# Binder design against a Bacteroidota globin family protein

The target is a globin family profile domain-containing protein from Bacteroidota, possibly a single domain of it.

Target sequence: MTKEELISIARQLKQPSKKTQKEFEDKLDIILSDVNKIMLSRPDLIMLIGENNEAMMLDNHRNQLRFMNSMFMCFNPEILIETVLWVFRAYPNHGFNLTYWPAMLNVVLDEIEKELSNDAFNQLKPFYTWLLIYQPFFTKLANQ

Starting minibinder sequence: MDEELMEELITILERQAKRAKKTGNEEEANKKILRLLEKFYSALNDDAFEKAIEEFEEMEEEED

The two are predicted to dock like this:
Amino acid sequence: MTKEELISIARQLKQPSKKTQKEFEDKLDIILSDVNKIMLSRPDLIMLIGENNEAMMLDNHRNQLRFMNSMFMCFNPEILIETVLWVFRAYPNHGFNLTYWPAMLNVVLDEIEKELSNDAFNQLKPFYTWLLIYQPFFTKLANQ
Amino acid sequence: MDEELMEELITILERQAKRAKKTGNEEEANKKILRLLEKFYSALNDDAFEKAIEEFEEMEEEED
Repeated sequence: MTKEELISIARQLKQPSKKTQKEFEDKLDIILSDVNKIMLSRPDLIMLIGENNEAMMLDNHRNQLRFMNSMFMCFNPEILIETVLWVFRAYPNHGFNLTYWPAMLNVVLDEIEKELSNDAFNQLKPFYTWLLIYQPFFTKLANQ
Repeated sequence: MDEELMEELITILERQAKRAKKTGNEEEANKKILRLLEKFYSALNDDAFEKAIEEFEEMEEEED
């Protein structure tokens, strides 16, 4: 899969409504707090992130939610891909298992389903599904 | 490279998304961000990242 093919797929994602973005933004701190608690309490946490990486994980949760909020305000598929690829090029995941990302993103999906309206959840879910589906290609593409 | 640089990038993305929403000029905001990300992707050291951020912030001040 090429970067241009990935961008072409991301063009299918729809800009969320202003109401949906405001719901997400208003709940961001509550969602962050719950994602932090759930991930910290996982019995397999050390397998996912390695030893002494809890603070890095918490920072990653906040940064990921803030990044998605910016995309929900003003979606651009090229900015989405270039940012994700830069992250995977610049910050190799020393100590983090590859399964950390789908584990964390599925927890985020559960929390936005709980905190947001059904309409808002349905508008935001495709962005997280895109991240989950194409996550295996980010490392390879970042190093081209 | 560390979490501070990631946070700086995301803060810029947030600021530019808010500007685009307020002004309605999404195309110009997106072009500026893509230029910044291109410099980030090419950067070989922390000084290159900091220079790219400084240039971006200087450009923002001229627009204000």

All structures and effects on binding here are estimates from a prediction model, not measurements.

## Around target Trp86

Problem 1: Could p.Tyr41Lys give the binder a tighter hold on the target?

Solution: Yes, a tighter hold is predicted, and this variant becomes the parent, the design on which further steps build. In binder helix 2, Tyr41 lies against target Leu85, Trp86 and Arg89 and hydrogen-bonds to the backbone of target Ala142. Lysine gives up these contacts and sits near the like-charged target Lys3, while binder Glu3 picks up target Met56. The contacts do not explain the gain.

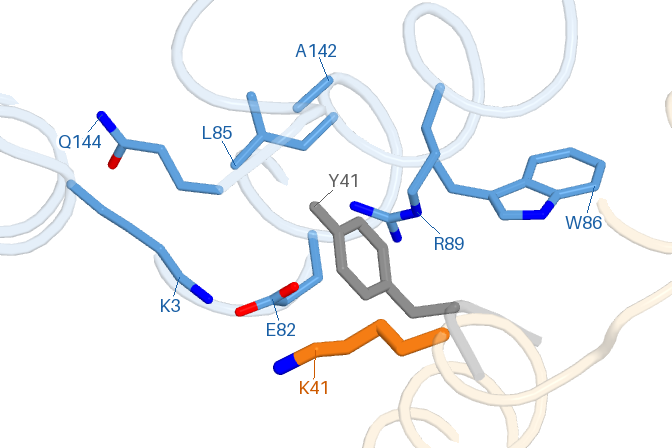
The p.Tyr41Lys change, with the old side chain gray, the new one orange and target residues, including Lys3, Trp86 and Arg89, blue. In every panel, a dashed line is a polar contact in that particular model; the text counts only contacts that most of the models share.

Problem 2: Could p.Phe40Glu weaken the interaction with the target?

Solution: Yes, it is predicted to weaken it greatly. Binder Glu40 still touches target Trp86, adding a hydrogen bond to it and a salt bridge to target Arg89, while binder Leu37 loses target Ile79. The polar bonds apparently cannot replace a hydrophobic side chain against the tryptophan.

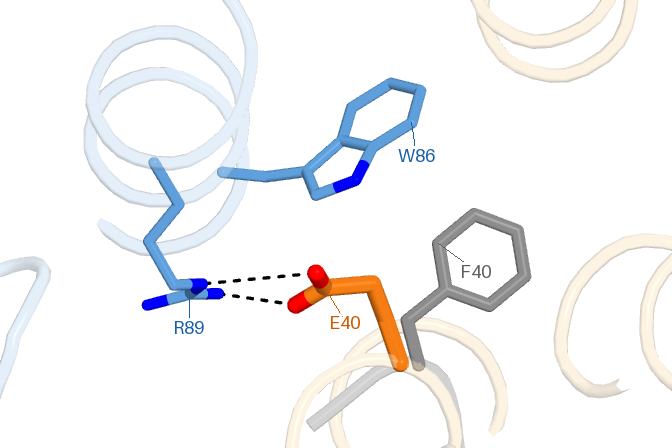
The p.Phe40Glu change beside target Trp86 and Arg89.

Problem 3: What is the likely effect of p.Met6Leu, p.Ala20Tyr, p.Leu37Thr and p.Phe40Met together?

Solution: A large loss in predicted binding. In the parent, Met6 nestles among target Asn63, Trp86, Val87 and Tyr91, Ala20 grazes target Cys74, Leu37 meets target Ile79 and Glu82, and Phe40 covers target Trp86. The variant cannot be placed reliably, and no single change can be blamed.

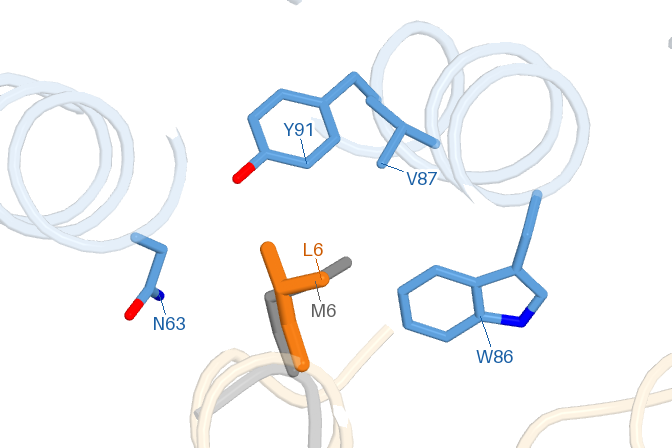
The p.Met6Leu site among target Asn63, Trp86, Val87 and Tyr91.

## The binder's N-terminal loop and helix 2

Problem 4: Would a variant with p.Met1Ser, p.Glu3Leu, p.Ile33Val and p.Leu37Ile bind more weakly than the parent, or more strongly?

Solution: More weakly, the model predicts. Binder Ser1 loses methionine's packing against target Trp86, Ala90 and Tyr91, and binder Ile37 no longer reaches target Ile79, though binder Val33 still does. Binder Leu3 removes a repulsion with target Asp59 and touches target Met56 and Tyr91. The lost packing may outweigh that relief.

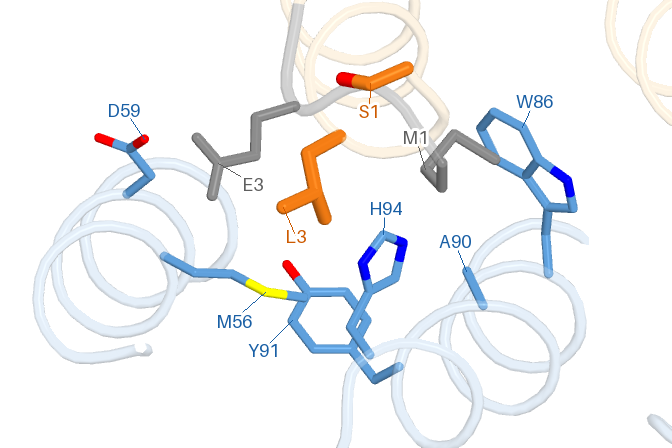
The p.Glu3Leu and p.Met1Ser changes near target Met56, Asp59, Trp86 and Tyr91.

Problem 5: Does p.Ile33Trp reduce the binder's affinity for the target?

Solution: Yes, predicted affinity falls sharply. Binder Ile33 rests on target Ile79, and with tryptophan no dependable bound arrangement emerges. The double ring is probably too bulky for this spot.

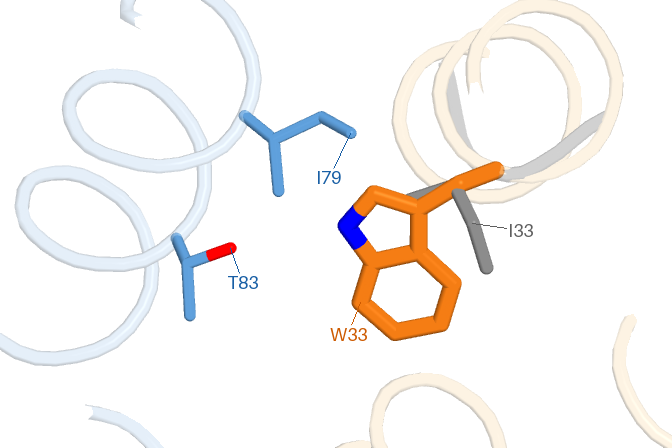
The p.Ile33Trp site beside target Ile79 and Thr83.

Problem 6: Could p.Glu3Asp with p.Leu37Val give the binder a tighter hold?

Solution: No, a much looser hold is predicted. Both changes shorten a binder side chain, one beside target Met56 and Asp59, the other against target Ile79 and Glu82. Valine may lack leucine's reach, but the changes are not separated and the variant's placement is uncertain.

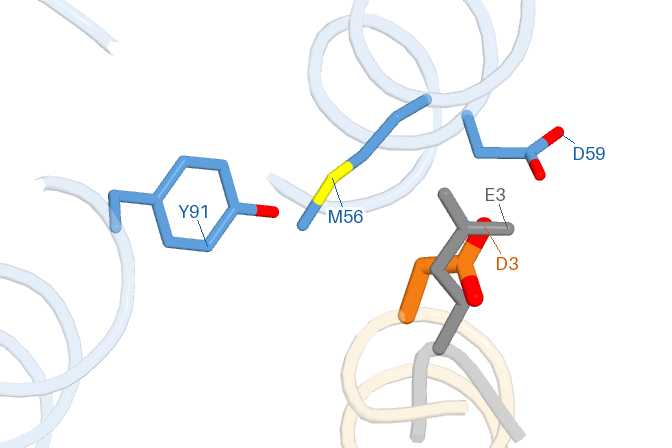
The p.Glu3Asp site near target Met56, Asp59 and Tyr91.

Problem 7: Could p.Glu3Lys, p.Glu26Asp, p.Ile33Leu and p.Lys41Arg weaken the interaction?

Solution: Yes, they are expected to weaken it. Binder Lys3 and Arg41 form salt bridges with target Asp59 and Glu82 respectively, and binder Leu33 keeps target Ile79. However, the shorter binder Asp26 lets go of target Cys74, and binder Met1 loses target Tyr91. Added charge pairs do not guarantee a better design.

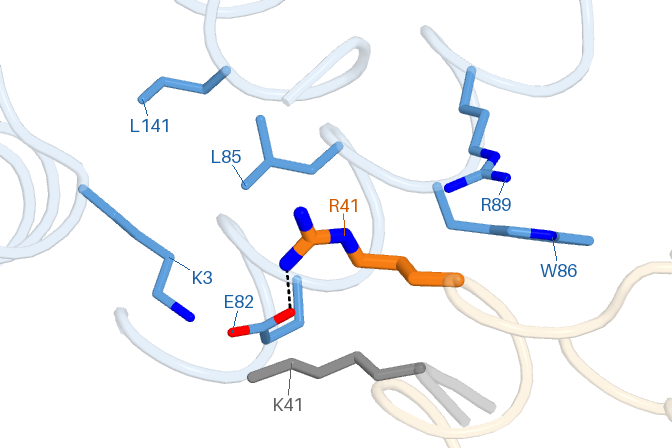
The p.Lys41Arg change among target Lys3, Glu82, Leu85, Trp86 and Arg89.

Problem 8: What is the likely effect of p.Leu37Ala?

Solution: A large loss in computed binding. Binder Leu37 spans target Ile79 and Glu82, whereas alanine offers only a methyl group, and the model finds no convincing complex. Made alone, this change suggests that position 37 needs substantial hydrophobic bulk.

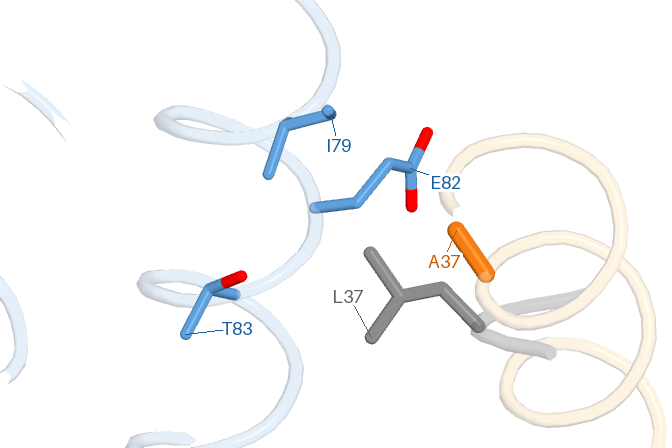
The p.Leu37Ala site facing target Ile79, Glu82 and Thr83.

Problem 9: Would a variant with p.Leu34Tyr and p.Lys41Arg bind more weakly than the parent, or more strongly?

Solution: Far more weakly, by prediction. Binder Leu34 touches target Glu78 and Ile79, but tyrosine keeps only Glu78. Binder Arg41 pairs with target Glu82 while remaining near target Lys3. Lost hydrophobic contact is a plausible cause, though neither change is tested alone.

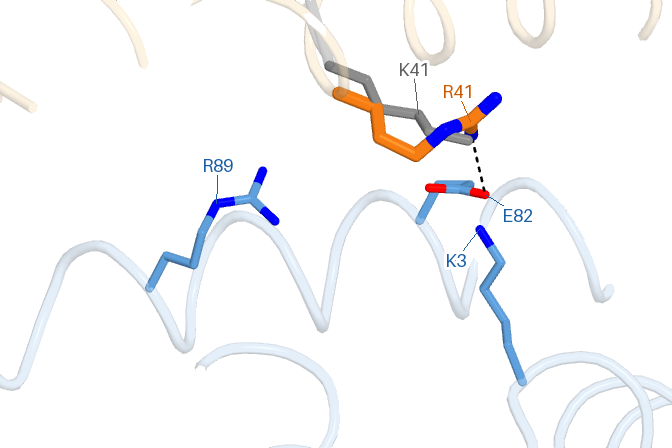
The p.Lys41Arg change with target Lys3, Glu82 and Arg89.

Problem 10: Does p.Glu14Asp with p.Leu37Phe reduce affinity?

Solution: No, predicted affinity stays about level, and the parent from step 1 is kept. In binder helix 1, the shorter Asp14 loses the salt bridge to target Arg66. Binder Phe37 leaves target Ile79 but lies against target Glu82, Thr83 and Trp86, so a large hydrophobic residue seems able to find alternative packing here.

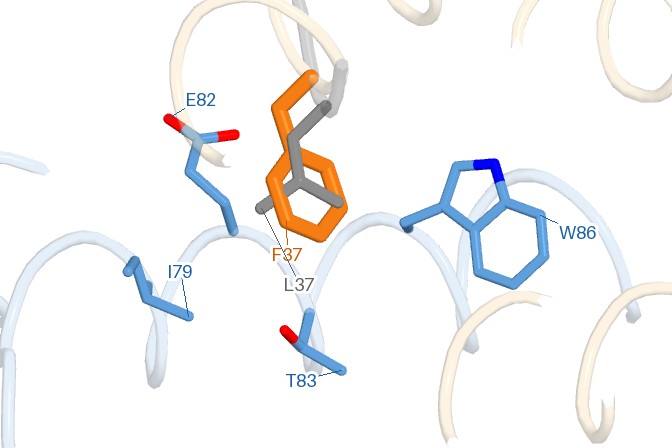
The p.Leu37Phe change among target Ile79, Glu82, Thr83 and Trp86.

## Binder helix 1 and its neighbours

Problem 11: Could p.Asp2Glu, p.Leu9Met, p.Leu13Phe and p.Asn30Asp tighten the binder's hold?

Solution: No, the modelled hold is much looser. Binder residue 2 trades a hydrogen bond to target Tyr91 for one to target His94, and binder Met1 also loses Tyr91. Binder Met9 keeps target Trp86, binder Phe13 adds target Thr83 to Phe67, and binder Asp30 gains a hydrogen bond to target Asn76. These modest shifts leave so large a loss unexplained.

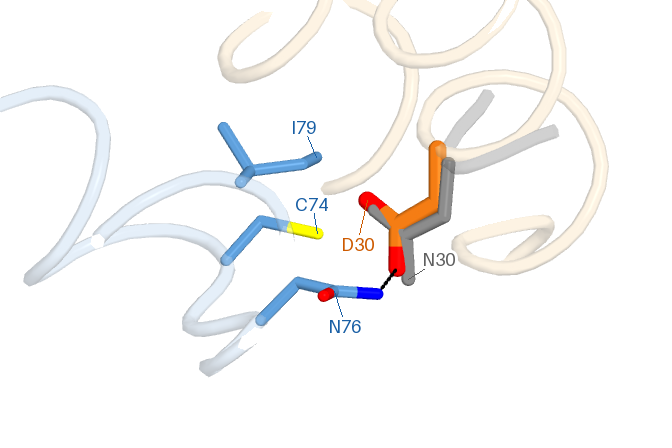
The p.Asn30Asp change near target Cys74, Asn76 and Ile79.

Problem 12: Could p.Met6Ile with p.Glu14Asp weaken the interaction?

Solution: Unlikely; the pair is predicted to strengthen it, and both changes enter the parent. Binder Ile6 keeps target Asn63, Trp86 and Tyr91 but not Val87. Binder Asp14 again gives up the bridge to target Arg66, while binder Lys41 gains one to target Glu82. The less flexible isoleucine may suit this largely aromatic patch, but its contribution is not isolated.

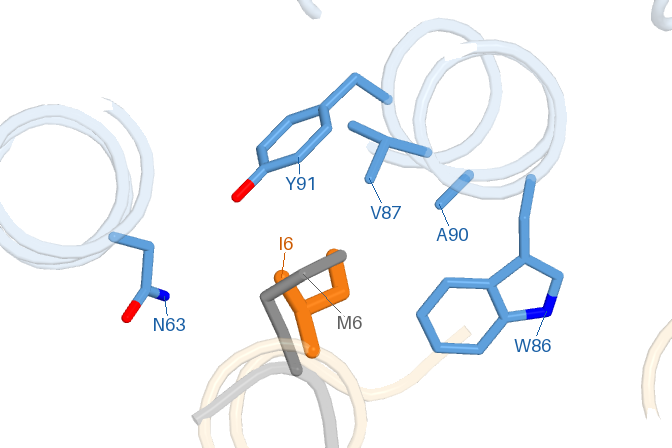
The p.Met6Ile change among target Asn63, Trp86, Val87 and Tyr91.

Problem 13: What is the likely effect of p.Ala20Asn with p.Phe49Leu?

Solution: A loss in predicted binding. Binder Asn20 now meets target Cys74, but binder Glu26 loses that contact, and binder Lys41 loses its bridge to target Glu82. In binder helix 3, Leu49 still touches target Trp86, perhaps less effectively than an aromatic ring.

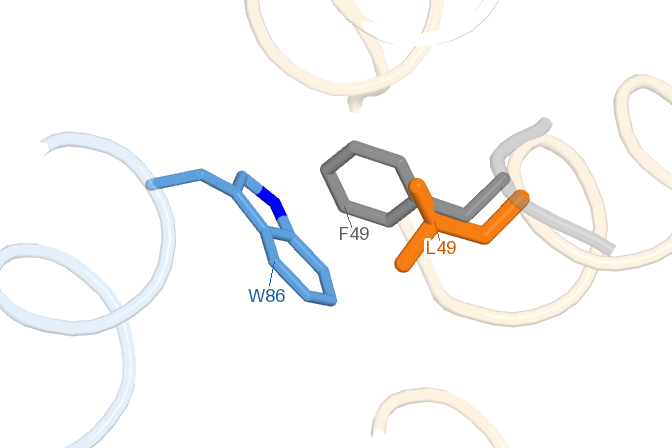
The p.Phe49Leu change beside target Trp86.

Problem 14: Would a variant with p.Ile10Val, p.Thr11Asp, p.Lys18Arg and p.Glu54His bind more weakly than the parent, or more strongly?

Solution: More strongly, the model predicts, and all four changes pass into the parent. Binder Asp11 turns a hydrogen bond with target Arg66 into a salt bridge, and binder Arg18 adds a bridge to target Glu25 while staying on target Met73. Binder Val10 keeps target Arg66 and Phe67 but drops Asn63, and binder residue 54 has no lasting contact in either form.

Elsewhere, binder Ile6 reaches target Val87 and binder Phe49 reaches target Ala90, while binder Met1 leaves target Trp86 and Ala90. Matching charges along helix 1 may help, though the credit belongs to the set.

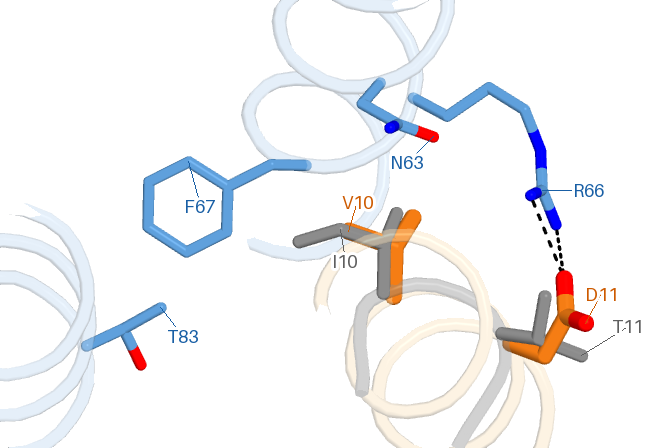
The p.Ile10Val and p.Thr11Asp changes near target Asn63, Arg66 and Phe67.

## Around target Phe67, Met73 and Ile79

Problem 15: Does p.Glu26Pro with p.Leu37Ile reduce affinity?

Solution: Yes, computed affinity drops. Binder Pro26 maintains contact with target Cys74, but binder Ile37 misses target Ile79, as in step 4, and binder Phe49 loses target Ala90. Isoleucine branches closer to the backbone than leucine and may fit less well, without the extra packing that phenylalanine finds.

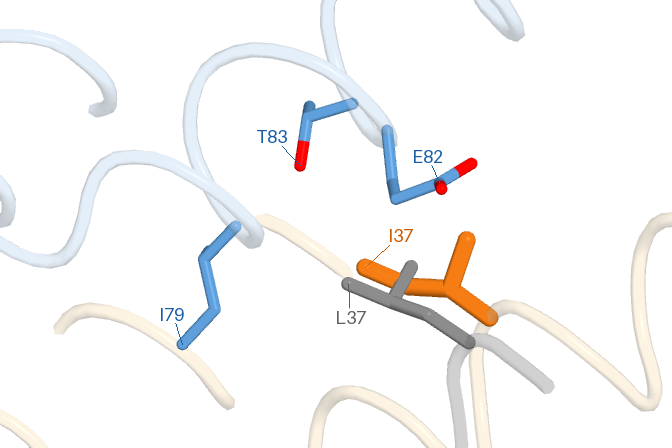
The p.Leu37Ile change facing target Ile79, Glu82 and Thr83.

Problem 16: Could p.Met1Ser, p.Leu13Ile, p.Glu26Pro and p.Phe40Leu give a tighter hold?

Solution: No, the predicted hold stays similar, and the parent is retained. Binder Ser1 loses target Met56 and His94, and binder Pro26 only brushes target Cys74. Binder Ile13 and Leu40 preserve packing on target Phe67 and Trp86 respectively. Taken with step 2, this suggests that position 40 needs hydrophobic character more than an aromatic ring.

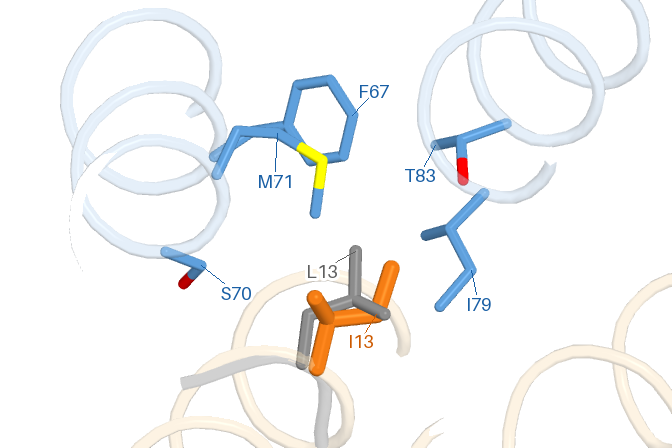
The p.Leu13Ile change near target Phe67, Ser70 and Thr83.

Problem 17: Could p.Glu7Val, p.Ala17Leu, p.Arg18Tyr and p.Leu34Val weaken the interaction?

Solution: Yes, severe weakening is predicted. With no trustworthy placement for the variant, the clues come from the parent. Leucine may crowd the spot where binder Ala17 meets target Ser70 and Met73, and tyrosine cannot reproduce the salt bridge from binder Arg18 to target Glu25. Valine shortens binder Leu34, which touches target Glu78 and Ile79, whereas binder Glu7 has little contact to lose.

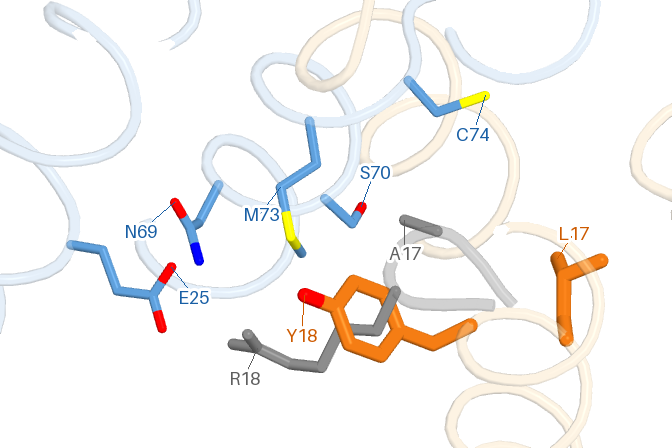
The p.Ala17Leu and p.Arg18Tyr changes, laid onto the parent's pose, near target Glu25, Ser70 and Met73.

Problem 18: What is the likely effect of p.Glu7Ser?

Solution: No real difference in predicted binding, so the parent stands. Binder Glu7 only skims target Asn63, and serine is similarly peripheral to target Asn63 and Arg66. This side chain seems to contribute little.

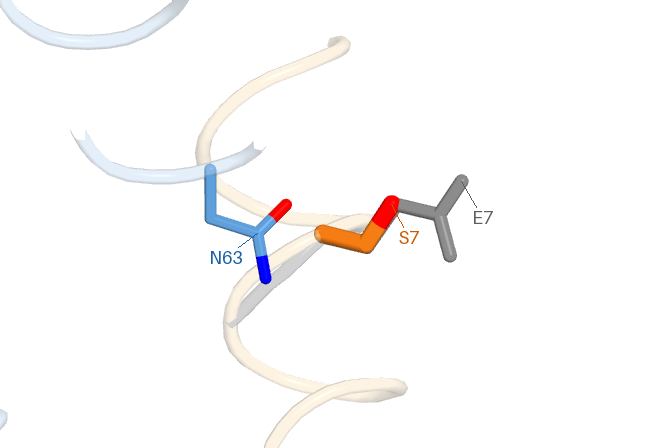
The p.Glu7Ser change beside target Asn63.

## The whole interface

The best design comes from step 14 and is predicted to bind far better than the start, with a confidently modelled interface. It carries p.Met6Ile, p.Ile10Val, p.Thr11Asp, p.Glu14Asp, p.Lys18Arg, p.Tyr41Lys and p.Glu54His.

Final sequence: MDEELIEELVDILDRQARRAKKTGNEEEANKKILRLLEKFKSALNDDAFEKAIHEFEEMEEEED

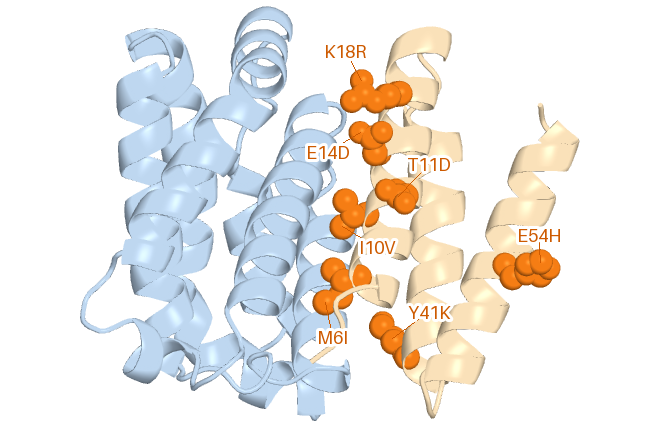
The final complex, with the target pale blue, the binder pale orange and side chains that differ from the start as orange spheres.

The predictions favor a hydrophobic binder face over target Phe67, Ile79, Trp86 and Tyr91. Binder Ile6, Leu9, Phe40 and Phe49 surround the tryptophan, binder Val10 and Leu13 cover the phenylalanine, and binder Ile33, Leu34 and Leu37 gather on target Ile79. Within combined changes, the binder tolerates isoleucine at 13, phenylalanine at 37 and leucine at 40.

Around that face, the favored design has an acid at 11 for target Arg66, arginine at 18 for target Glu25, a small residue at 17, and lysine rather than tyrosine at 41. The clearest things to avoid in the binder are tryptophan at 33, alanine at 37 and glutamate at 40. Every combination with threonine, valine or isoleucine at 37 also fares worse, and the predictions warn against trading central hydrophobic packing for extra salt bridges.